User: The target is a YhcH/YjgK/YiaL family protein from Gammaproteobacteria, possibly a single domain of it.

Target sequence: MIAGNLDTLKLATLPDALWAILSAPGMSLAELNALPEGRYQPEGAEWFYNIGTVNTAPRATRHTEFHSNYLDIQLILEGEEIIGYGLNDVHGQPATERKPDLYILDNPEVPHQIHLRAGDFVTFYPGEAHQALCAINDNPAPVKKAVFKIPVTLL

Starting minibinder, 79 residues: QRPLSPYEQRMIEAAKSEPAYLEIMGDLDLKHELADLLLEYFPEVVEKAFGQPIRSVSDFFAKLTADSRQRIVRLLRRQ

Predicted complex (target, then binder):
């Protein structure tokens, strides 16, 4: 797990592959926020990103997930989100596969949280549990985000 | 046109239920996947539900209303 902000990207000390993605032309907060809702994939890239608006919800209603093959970069474009997380590798814990590479933990244990605002991002490596779309003070609100999916083999 | 995968078939089937449709639409990746599937495999359902042609995922979400959502669910049940 690495957290940072696009305006001070060097402070995150990202691995080279992730630095190359977030420092590329077109990846400023303003440029990403100007894009229509949808999925984006640069020509020839094995990674892609989704941009769109969803609603936060009370933390108690949010599932906790992990991936095995893809790294997430979750970036806030507008609004706010709390993400619950744990620091342990959760591979092998009881989980249900919701779709390919999306596992929902049966008995999640996420003792930490991070409050993200516009330009803030967090990475979740394969096996890192995260409980996304938690509302500030349990008050649902819209949040616009870019979610990058990066094959772990690119690192 | 390639066949729907088992996962994609389950997503379309889930979307025939309003509670499950709304759960899908609450997730960024899932809602984009469903919109892509509807535009690719059920374009006539989408056009009828919106009362106009819809040409992209961005156009889909720009024009989506409570009424067009309910019509999508109803029309999918008839497929």
């Amino acid at each position: 797990m690495i957290a940072g902000n696009l305006d001070t990207l060097k402070l995150a000390t990202l691995p080279d592959a992730l630095w190359a993605i977030l420092s590329a032309p077109g990846m400023s907060l303003a440029e990403l926020n100007a894009l229509p809702e949808g999925r984006y994939q640069p020509e020839g890239a094995e990674w892609f990103y989704n941009i769109g608006t969803v609603n936060t919800a009370p933390r108690a209603t949010r599932h906790t997930e992990f991936h095995s093959n893809y790294l997430d970069i979750q970036l806030i474009l507008e609004g706010e989100e709390i993400i619950g997380y744990g620091l342990n590798d959760v591979h092998g814990q009881p989980a249900t596969e919701r779709k390919p590479d999306l596992y929902i933990l049966d008995n999640p244990e996420v003792p930490h949280q991070i409050h993200l605002r516009a330009g803030d991002f967090v990475t979740f490596y394969p096996g890192e549990a995260h409980q996304a779309l938690c509302a500030i003070n349990d008050n649902p609100a819209p949040v616009k985000k870019a979610v990058f999916k990066i094959p772990v083999t690119l690192l | 046109q390639r066949p729907l995968s088992p996962y994609e078939q389950r997503m379309i089937e889930a979307a025939k239920s309003e509670p499950a449709y709304l759960e899908i639409m609450g997730d960024l990746d899932l809602k984009h996947e469903l919109a892509d599937l509807l535009l690719e495999y059920f374009p006539e359902v989408v056009e009828k539900a919106f009362g106009q042609p819809i040409r992209s995922v961005s156009d889909f979400f720009a024009k989506l209303t409570a009424d067009s959502r309910q019509r999508i669910v109803r029309l999918l049940r008839r497929q």

What does the site look like?

Reply: It is a patch of strands and adjoining loops. The target's Gly38, Asn50, Ile51, Gly52 and Val147 offer a surface to pack against, with charged residues such as Glu37, Arg39, Lys99 and Lys149 nearby. The helical binder meets it mainly through helix 3, with help from helices 1 and 5. All structures and outcomes here are computed predictions, not measurements.

User: With the starting binder as the current lead, what happens on mutating its Tyr7 to Lys, His32 to Glu and Ser58 to Glu?

Reply: Predicted affinity falls sharply, and no reliable complex emerges. In the lead, Tyr7 rests on the target's Lys99 and Pro100, while His32 hydrogen-bonds to its Glu37 and Asn50. Both new glutamates would sit near the target's Glu37, so repulsion is plausible, but no mutation can be singled out.

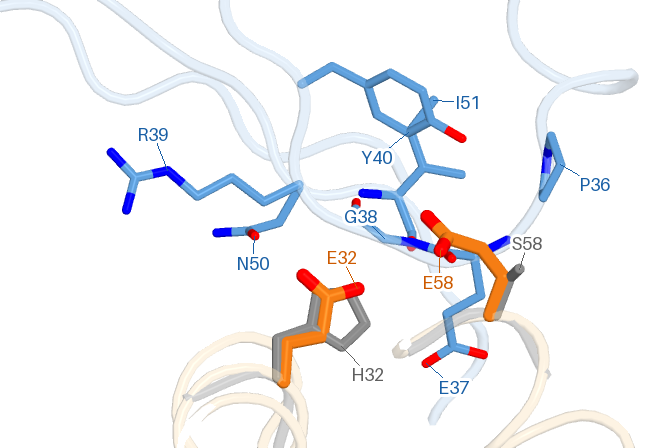
His32 to Glu and Ser58 to Glu are overlaid on the earlier pose near the target's Glu37 and Asn50, with old side chains gray, new ones orange and target residues blue. Dashes in these pictures mark polar contacts in a single prediction; only those that persist from model to model count as bonds in the text.

User: What about His32 to Gln alone, in helix 3?

Reply: The design ranks lower. Glutamine still lies against the target's Gly38 and Asn50, but loses the hydrogen bonds and the packing on Glu37. It probably offers too little in exchange for what the ring provides.

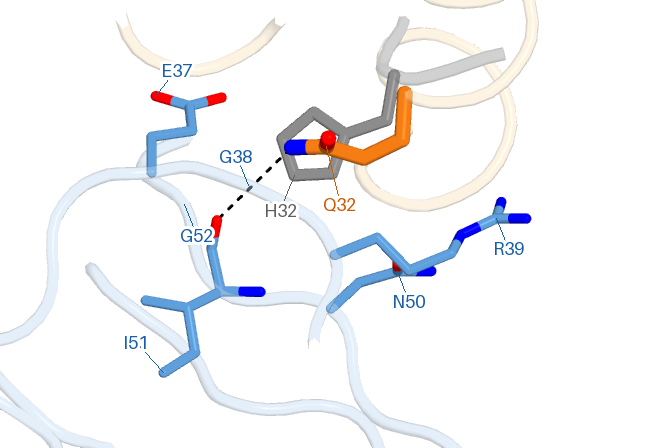
His32 to Gln is shown with the target's Glu37, Gly38 and Asn50.

User: How about Ile24 to Ala, Asp29 to Glu and Lys31 to Arg?

Reply: Predicted binding is reduced. Arg31 preserves lysine's salt bridge to the target's Glu37 and hydrogen bond to its Thr53 backbone. The longer Glu29 trades a hydrogen bond with the target's Asn50 for a salt bridge with Lys149, and the binder's Leu28 slips off the target's Val147. Position 24 has no lasting target contact either way, and the cause remains unresolved.

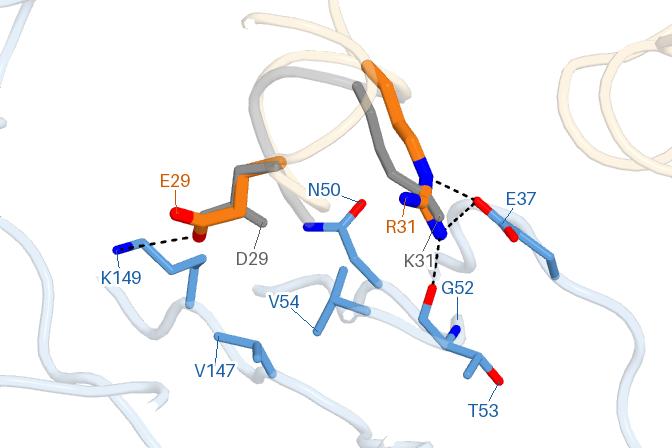
Asp29 to Glu and Lys31 to Arg appear with the target's Glu37, Asn50, Thr53 and Lys149.

User: And Phe61 to Met, in helix 5?

Reply: Predicted binding is essentially unchanged, so the lead stays. Both side chains lean on the target's Glu37, suggesting that this contact needs no aromatic ring.

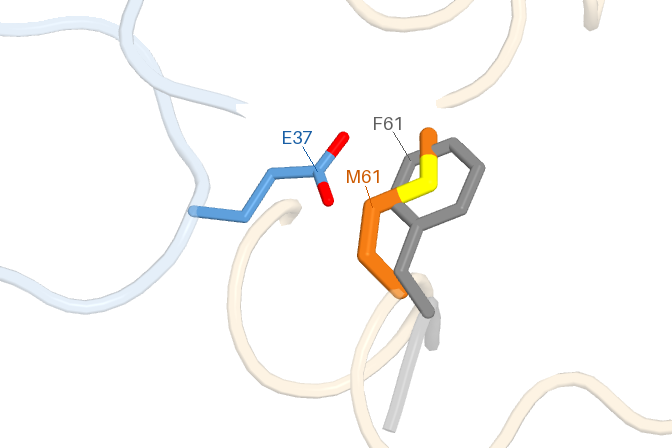
Phe61 to Met is shown beside the target's Glu37.

User: What does Leu28 to Phe do in helix 3?

Reply: The modelled interaction gets much weaker. Leucine nestles against the target's Asn50, Ile51, Gly52, Lys145 and Val147. Phenylalanine touches these too and reaches Val54, but the binder's Asp29 and His32 lose their hydrogen bonds to Asn50. The larger ring probably shifts the helix, so touching more residues need not mean fitting better.

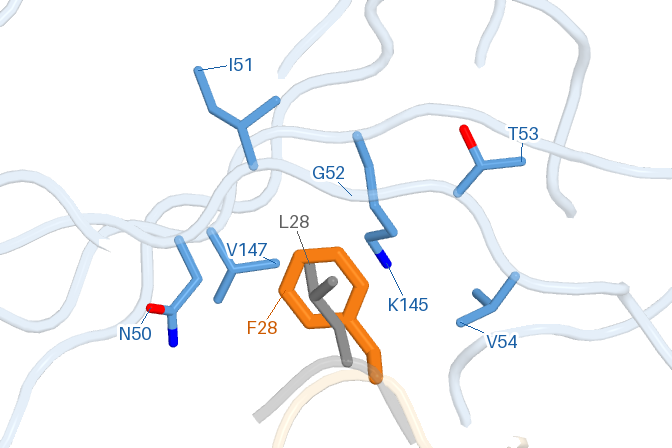
Leu28 to Phe is shown among the target's Asn50, Ile51, Gly52, Val54 and Val147.

User: What about Gly26 to Ala, Asp29 to Met and Val57 to Leu?

Reply: This design ranks far lower, with no trustworthy placement on the target. The binder's Gly26 and Val57 only graze the target in the lead, and methionine cannot reproduce Asp29's hydrogen bond to the target's Asn50. Added bulk or a changed backbone preference could matter, but the old contacts do not settle it.

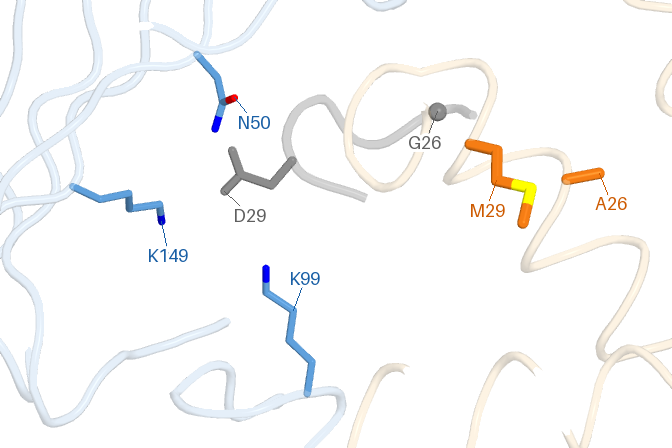
Asp29 to Met and Gly26 to Ala are overlaid on the earlier pose with the target's Asn50, Lys99 and Lys149.

User: How does Glu33 to Asp, in helix 3, fare?

Reply: Predicted affinity rises, and this becomes the current lead. Glutamate packs and pairs with the target's Lys99, whereas the shorter aspartate forms salt bridges with both Lys99 and Arg39. The binder's Asp29 and Asp36 now pair with Arg39 too. Shortening the side chain seems to let an acidic cluster gather around that arginine.

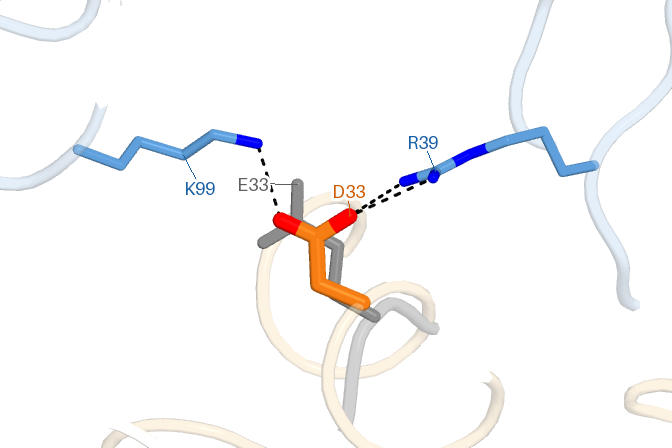
Glu33 to Asp is shown with the target's Arg39 and Lys99.

User: On that lead, what about Leu28 to His, Leu30 to Ala and Asp33 to Tyr?

Reply: Predicted binding is greatly reduced, and the binder's position becomes uncertain. Histidine puts a polar ring in leucine's packing site, alanine shortens a side chain resting on the target's Lys99, and tyrosine removes the charge pairing with its Arg39 and Lys99. Any of these could contribute.

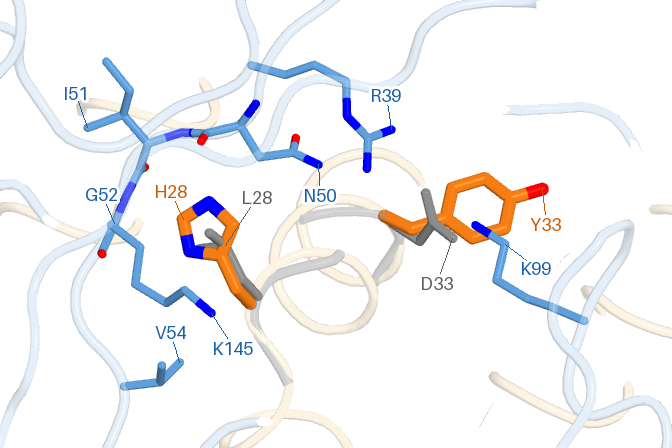
Leu28 to His and Asp33 to Tyr are overlaid on the earlier pose near the target's Arg39, Asn50 and Lys99.

User: And Tyr7 to Leu, Leu28 to Tyr and Asp29 to Asn?

Reply: The modelled interaction gets far weaker, again without a dependable pose. Asparagine lacks the charge that lets Asp29 pair with the target's Arg39 and Lys99, and position 7 loses its ring. Tyr28 is a reasonable suspect, given the result with phenylalanine, though it is not isolated here.

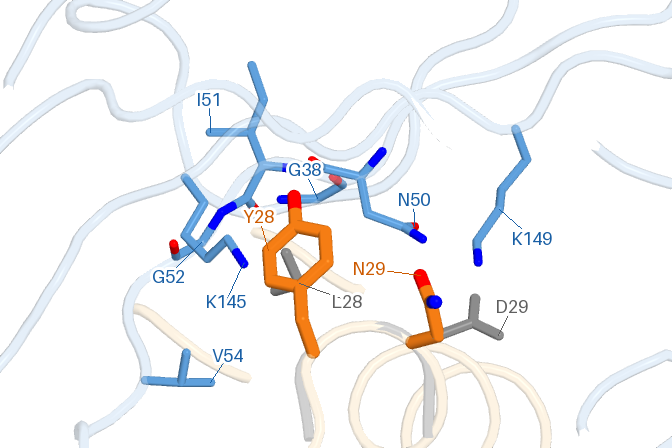
Leu28 to Tyr and Asp29 to Asn are overlaid on the earlier pose near the target's Asn50, Gly52 and Lys149.

User: What happens with Ala20 to Glu, in helix 2?

Reply: The design ranks about level with the lead and is not kept. Neither residue engages the target consistently, so the new charge apparently has little to act on.

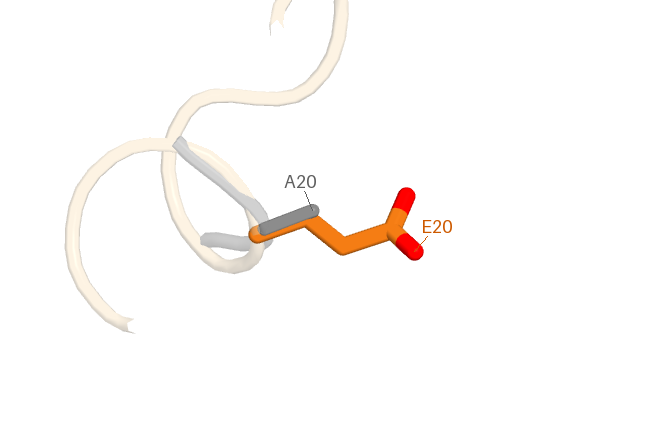
Ala20 to Glu is shown with no target residue near enough to draw.

User: How about Leu28 to Ala, His32 to Phe and Ser58 to Arg?

Reply: Predicted affinity falls steeply. Ala28 touches only the target's Val54, abandoning leucine's site. Phe32 retains much of histidine's packing but none of its hydrogen bonds, and Arg58 exchanges a hydrogen bond to the target's Glu37 backbone for contact with Tyr40. The emptied leucine site is a plausible cause, though the effects are entangled.

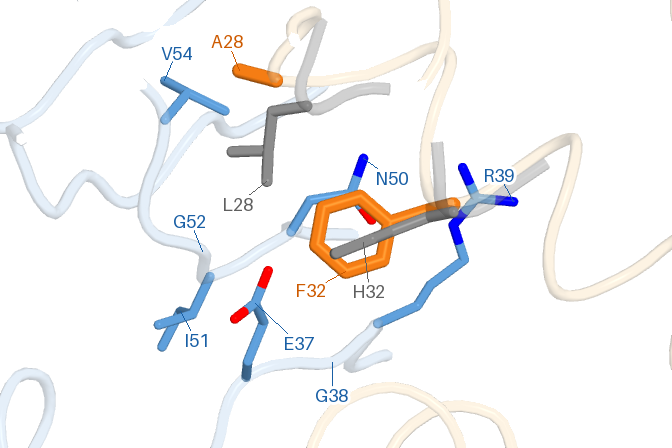
His32 to Phe and Leu28 to Ala appear with the target's Gly38, Asn50 and Val54.

User: What about Tyr7 to Trp, Ser58 to Gln and Phe61 to Met?

Reply: This design ranks lower. Trp7 and Met61 keep their predecessors' partners, while Gln58 hydrogen-bonds to the target's backbone at Arg39 instead of Glu37. The binder's Asp29 swaps salt bridges with the target's Arg39 and Lys99 for Lys149, and Leu28 leaves the target's Ile51. Met61 alone was neutral earlier, which tentatively points to the other mutations.

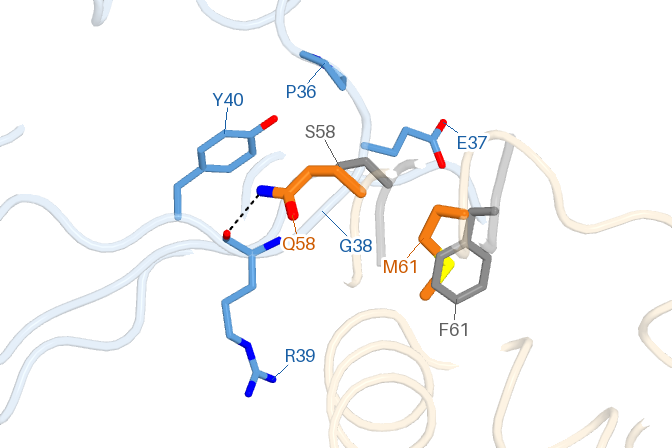
Ser58 to Gln and Phe61 to Met are shown along the target's Glu37, Gly38 and Arg39.

User: And Tyr21 to Phe, His32 to Ile and Asp36 to Glu?

Reply: Predicted binding is improved, and all three pass into the current lead. Ile32 gives up histidine's hydrogen bonds but packs on the target's Gly38, Arg39 and Asn50. Glu36 keeps the salt bridge to Arg39 and adds packing against it, while position 21 stays clear of the target. The binder's Asp29 switches from the target's Arg39 and Lys99 to Lys149. Nonpolar packing may compensate at position 32 in a way glutamine does not, but the gain belongs to the combination.

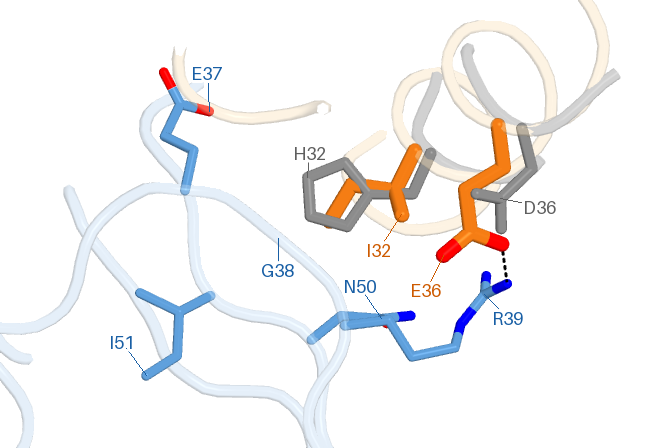
His32 to Ile and Asp36 to Glu appear with the target's Gly38, Arg39 and Asn50.

User: From there, what does Tyr7 to Leu do alone, in helix 1?

Reply: The modelled interaction gets weaker. Leucine still touches the target's Lys99 and Pro100, so the partners do not explain the loss. Tyrosine's flat ring may simply suit the proline and the lysine's hydrocarbon stem better.

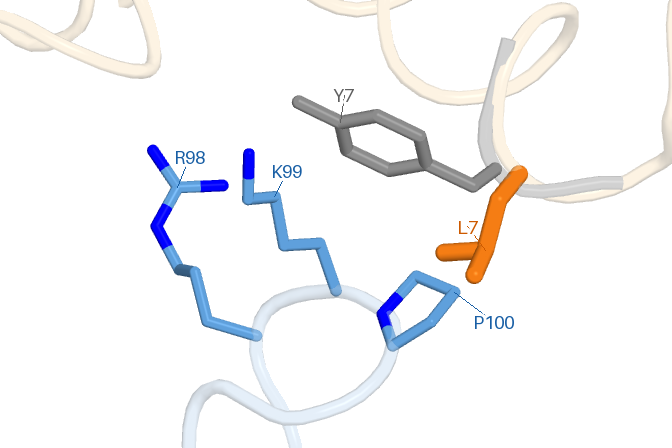
Tyr7 to Leu is shown against the target's Lys99 and Pro100.

User: How about Met11 to Asp, Val57 to Ser and Phe61 to Met?

Reply: Predicted affinity falls. Asp11 gains a salt bridge to the target's Arg98, but the binder's Arg10 also approaches that like charge, and Glu36 loses its packing on the target's Arg39. Ser57 only brushes the target, and Met61 stays on its Glu37. Replacing hydrophobic residues with polar ones might also unsettle the binder's helices.

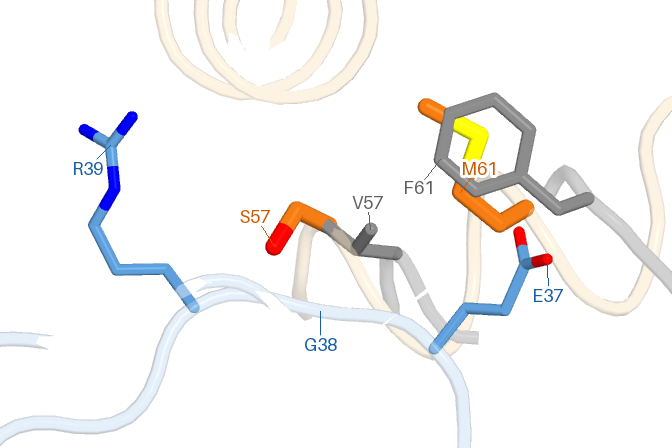
Val57 to Ser and Phe61 to Met appear near the target's Glu37, Gly38 and Arg39.

User: What about Asp29 to Pro, early in helix 3?

Reply: Predicted binding holds about steady, and the lead remains. Proline loses the hydrogen bond to the target's Asn50 and the salt bridge to Lys149, making only glancing contact. Those bonds appear dispensable here, or proline, often comfortable in a helix's first turn, offsets their loss.

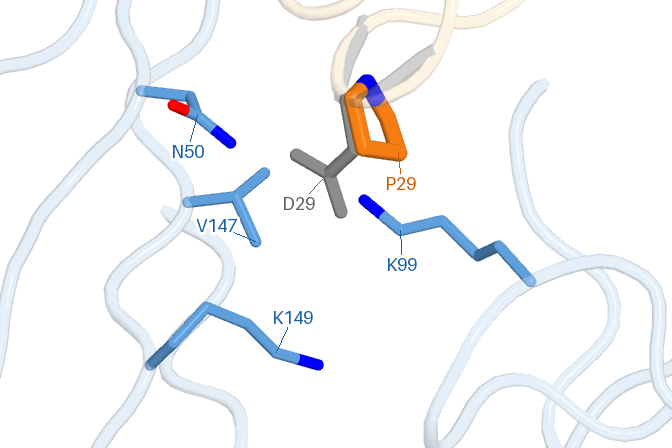
Asp29 to Pro is shown near the target's Asn50, Lys99 and Lys149.

User: And Lys31 to Tyr, in the same helix?

Reply: The design ranks lower. Lysine pairs with the target's Glu37 and hydrogen-bonds to its Thr53 backbone, whereas tyrosine finds no stable partner. A long, positively charged side chain seems suited to reaching both.

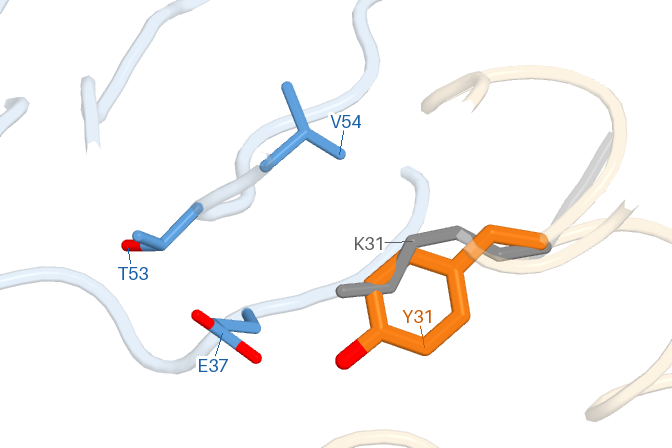
Lys31 to Tyr is shown with the target's Glu37 and Thr53.

User: What happens with Asp27 to Val, Glu36 to Arg and Ser58 to Gly?

Reply: Predicted affinity stays about the same, so none is kept. Val27 removes a negative charge near the target's Glu65, and Gly58 makes a backbone hydrogen bond with its Glu37. Arg36 still packs on the target's Arg39 but replaces attraction with like charges. Gains and losses may cancel.

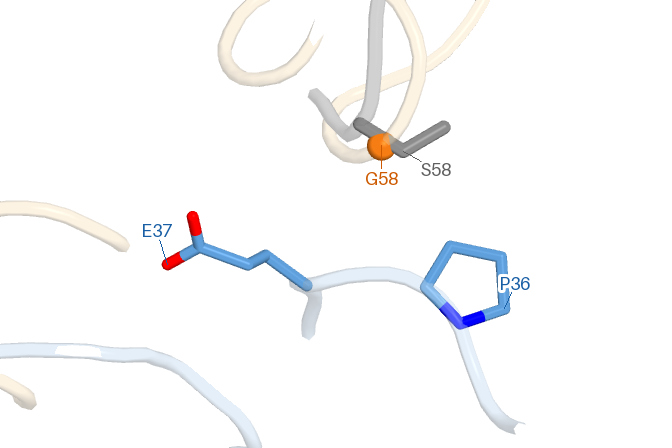
Ser58 to Gly is shown beside the target's Pro36 and Glu37.

User: How about Ile24 to Thr, Glu36 to Leu and Phe61 to Ile?

Reply: The ranking is essentially unchanged, and the lead stands. Leu36 packs on the target's Arg39 without a salt bridge, Ile61 keeps the contact with its Glu37, and position 24 still just skims its Arg98. Packing may matter more than charge at position 36, though no single mutation tests that.

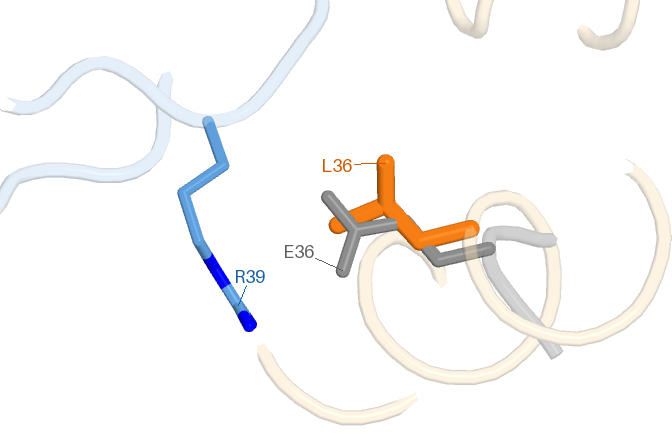
Glu36 to Leu is shown against the target's Arg39.

User: Which design is best overall?

Reply: The one carrying Tyr21 to Phe, His32 to Ile, Glu33 to Asp and Asp36 to Glu. It ranks higher than the start and has a confidently predicted interface.

Final sequence: QRPLSPYEQRMIEAAKSEPAFLEIMGDLDLKIDLAELLLEYFPEVVEKAFGQPIRSVSDFFAKLTADSRQRIVRLLRRQ

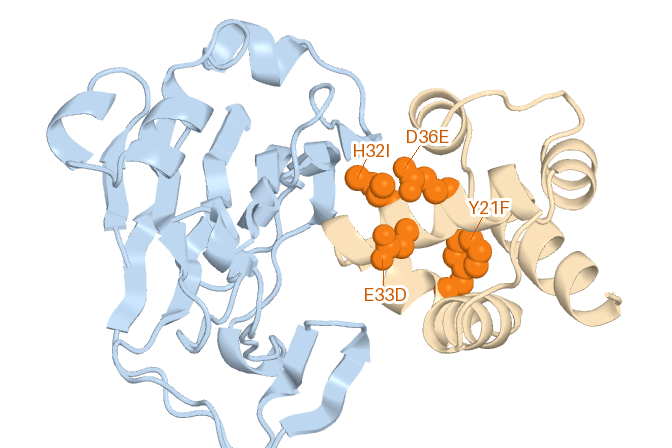
The final complex shows the target in pale blue, the binder in pale orange and side chains differing from the start as orange spheres.

User: What does this target want from a binder?

Reply: The predictions favor an interface carried by helix 3. Keep leucine at binder position 28, against the target's Asn50 to Gly52 and Val147. Keep lysine at 31 for the target's Glu37 and Thr53 backbone, and a short acid at 33 for its Arg39 and Lys99. Isoleucine at 32 and glutamate at 36 are favored as part of a combination, both packing on Arg39. Tyrosine at 7 and leucine at 30 flank the target's Lys99, though Leu30 is never tested alone.

Binder positions 20 and 61 look more tolerant, and 29 accepts proline. The predictions disfavor glutamine at 32, tyrosine at 31 and leucine at 7. Above all, they advise against resizing Leu28: phenylalanine alone is very costly, and every design replacing that leucine ranks far lower.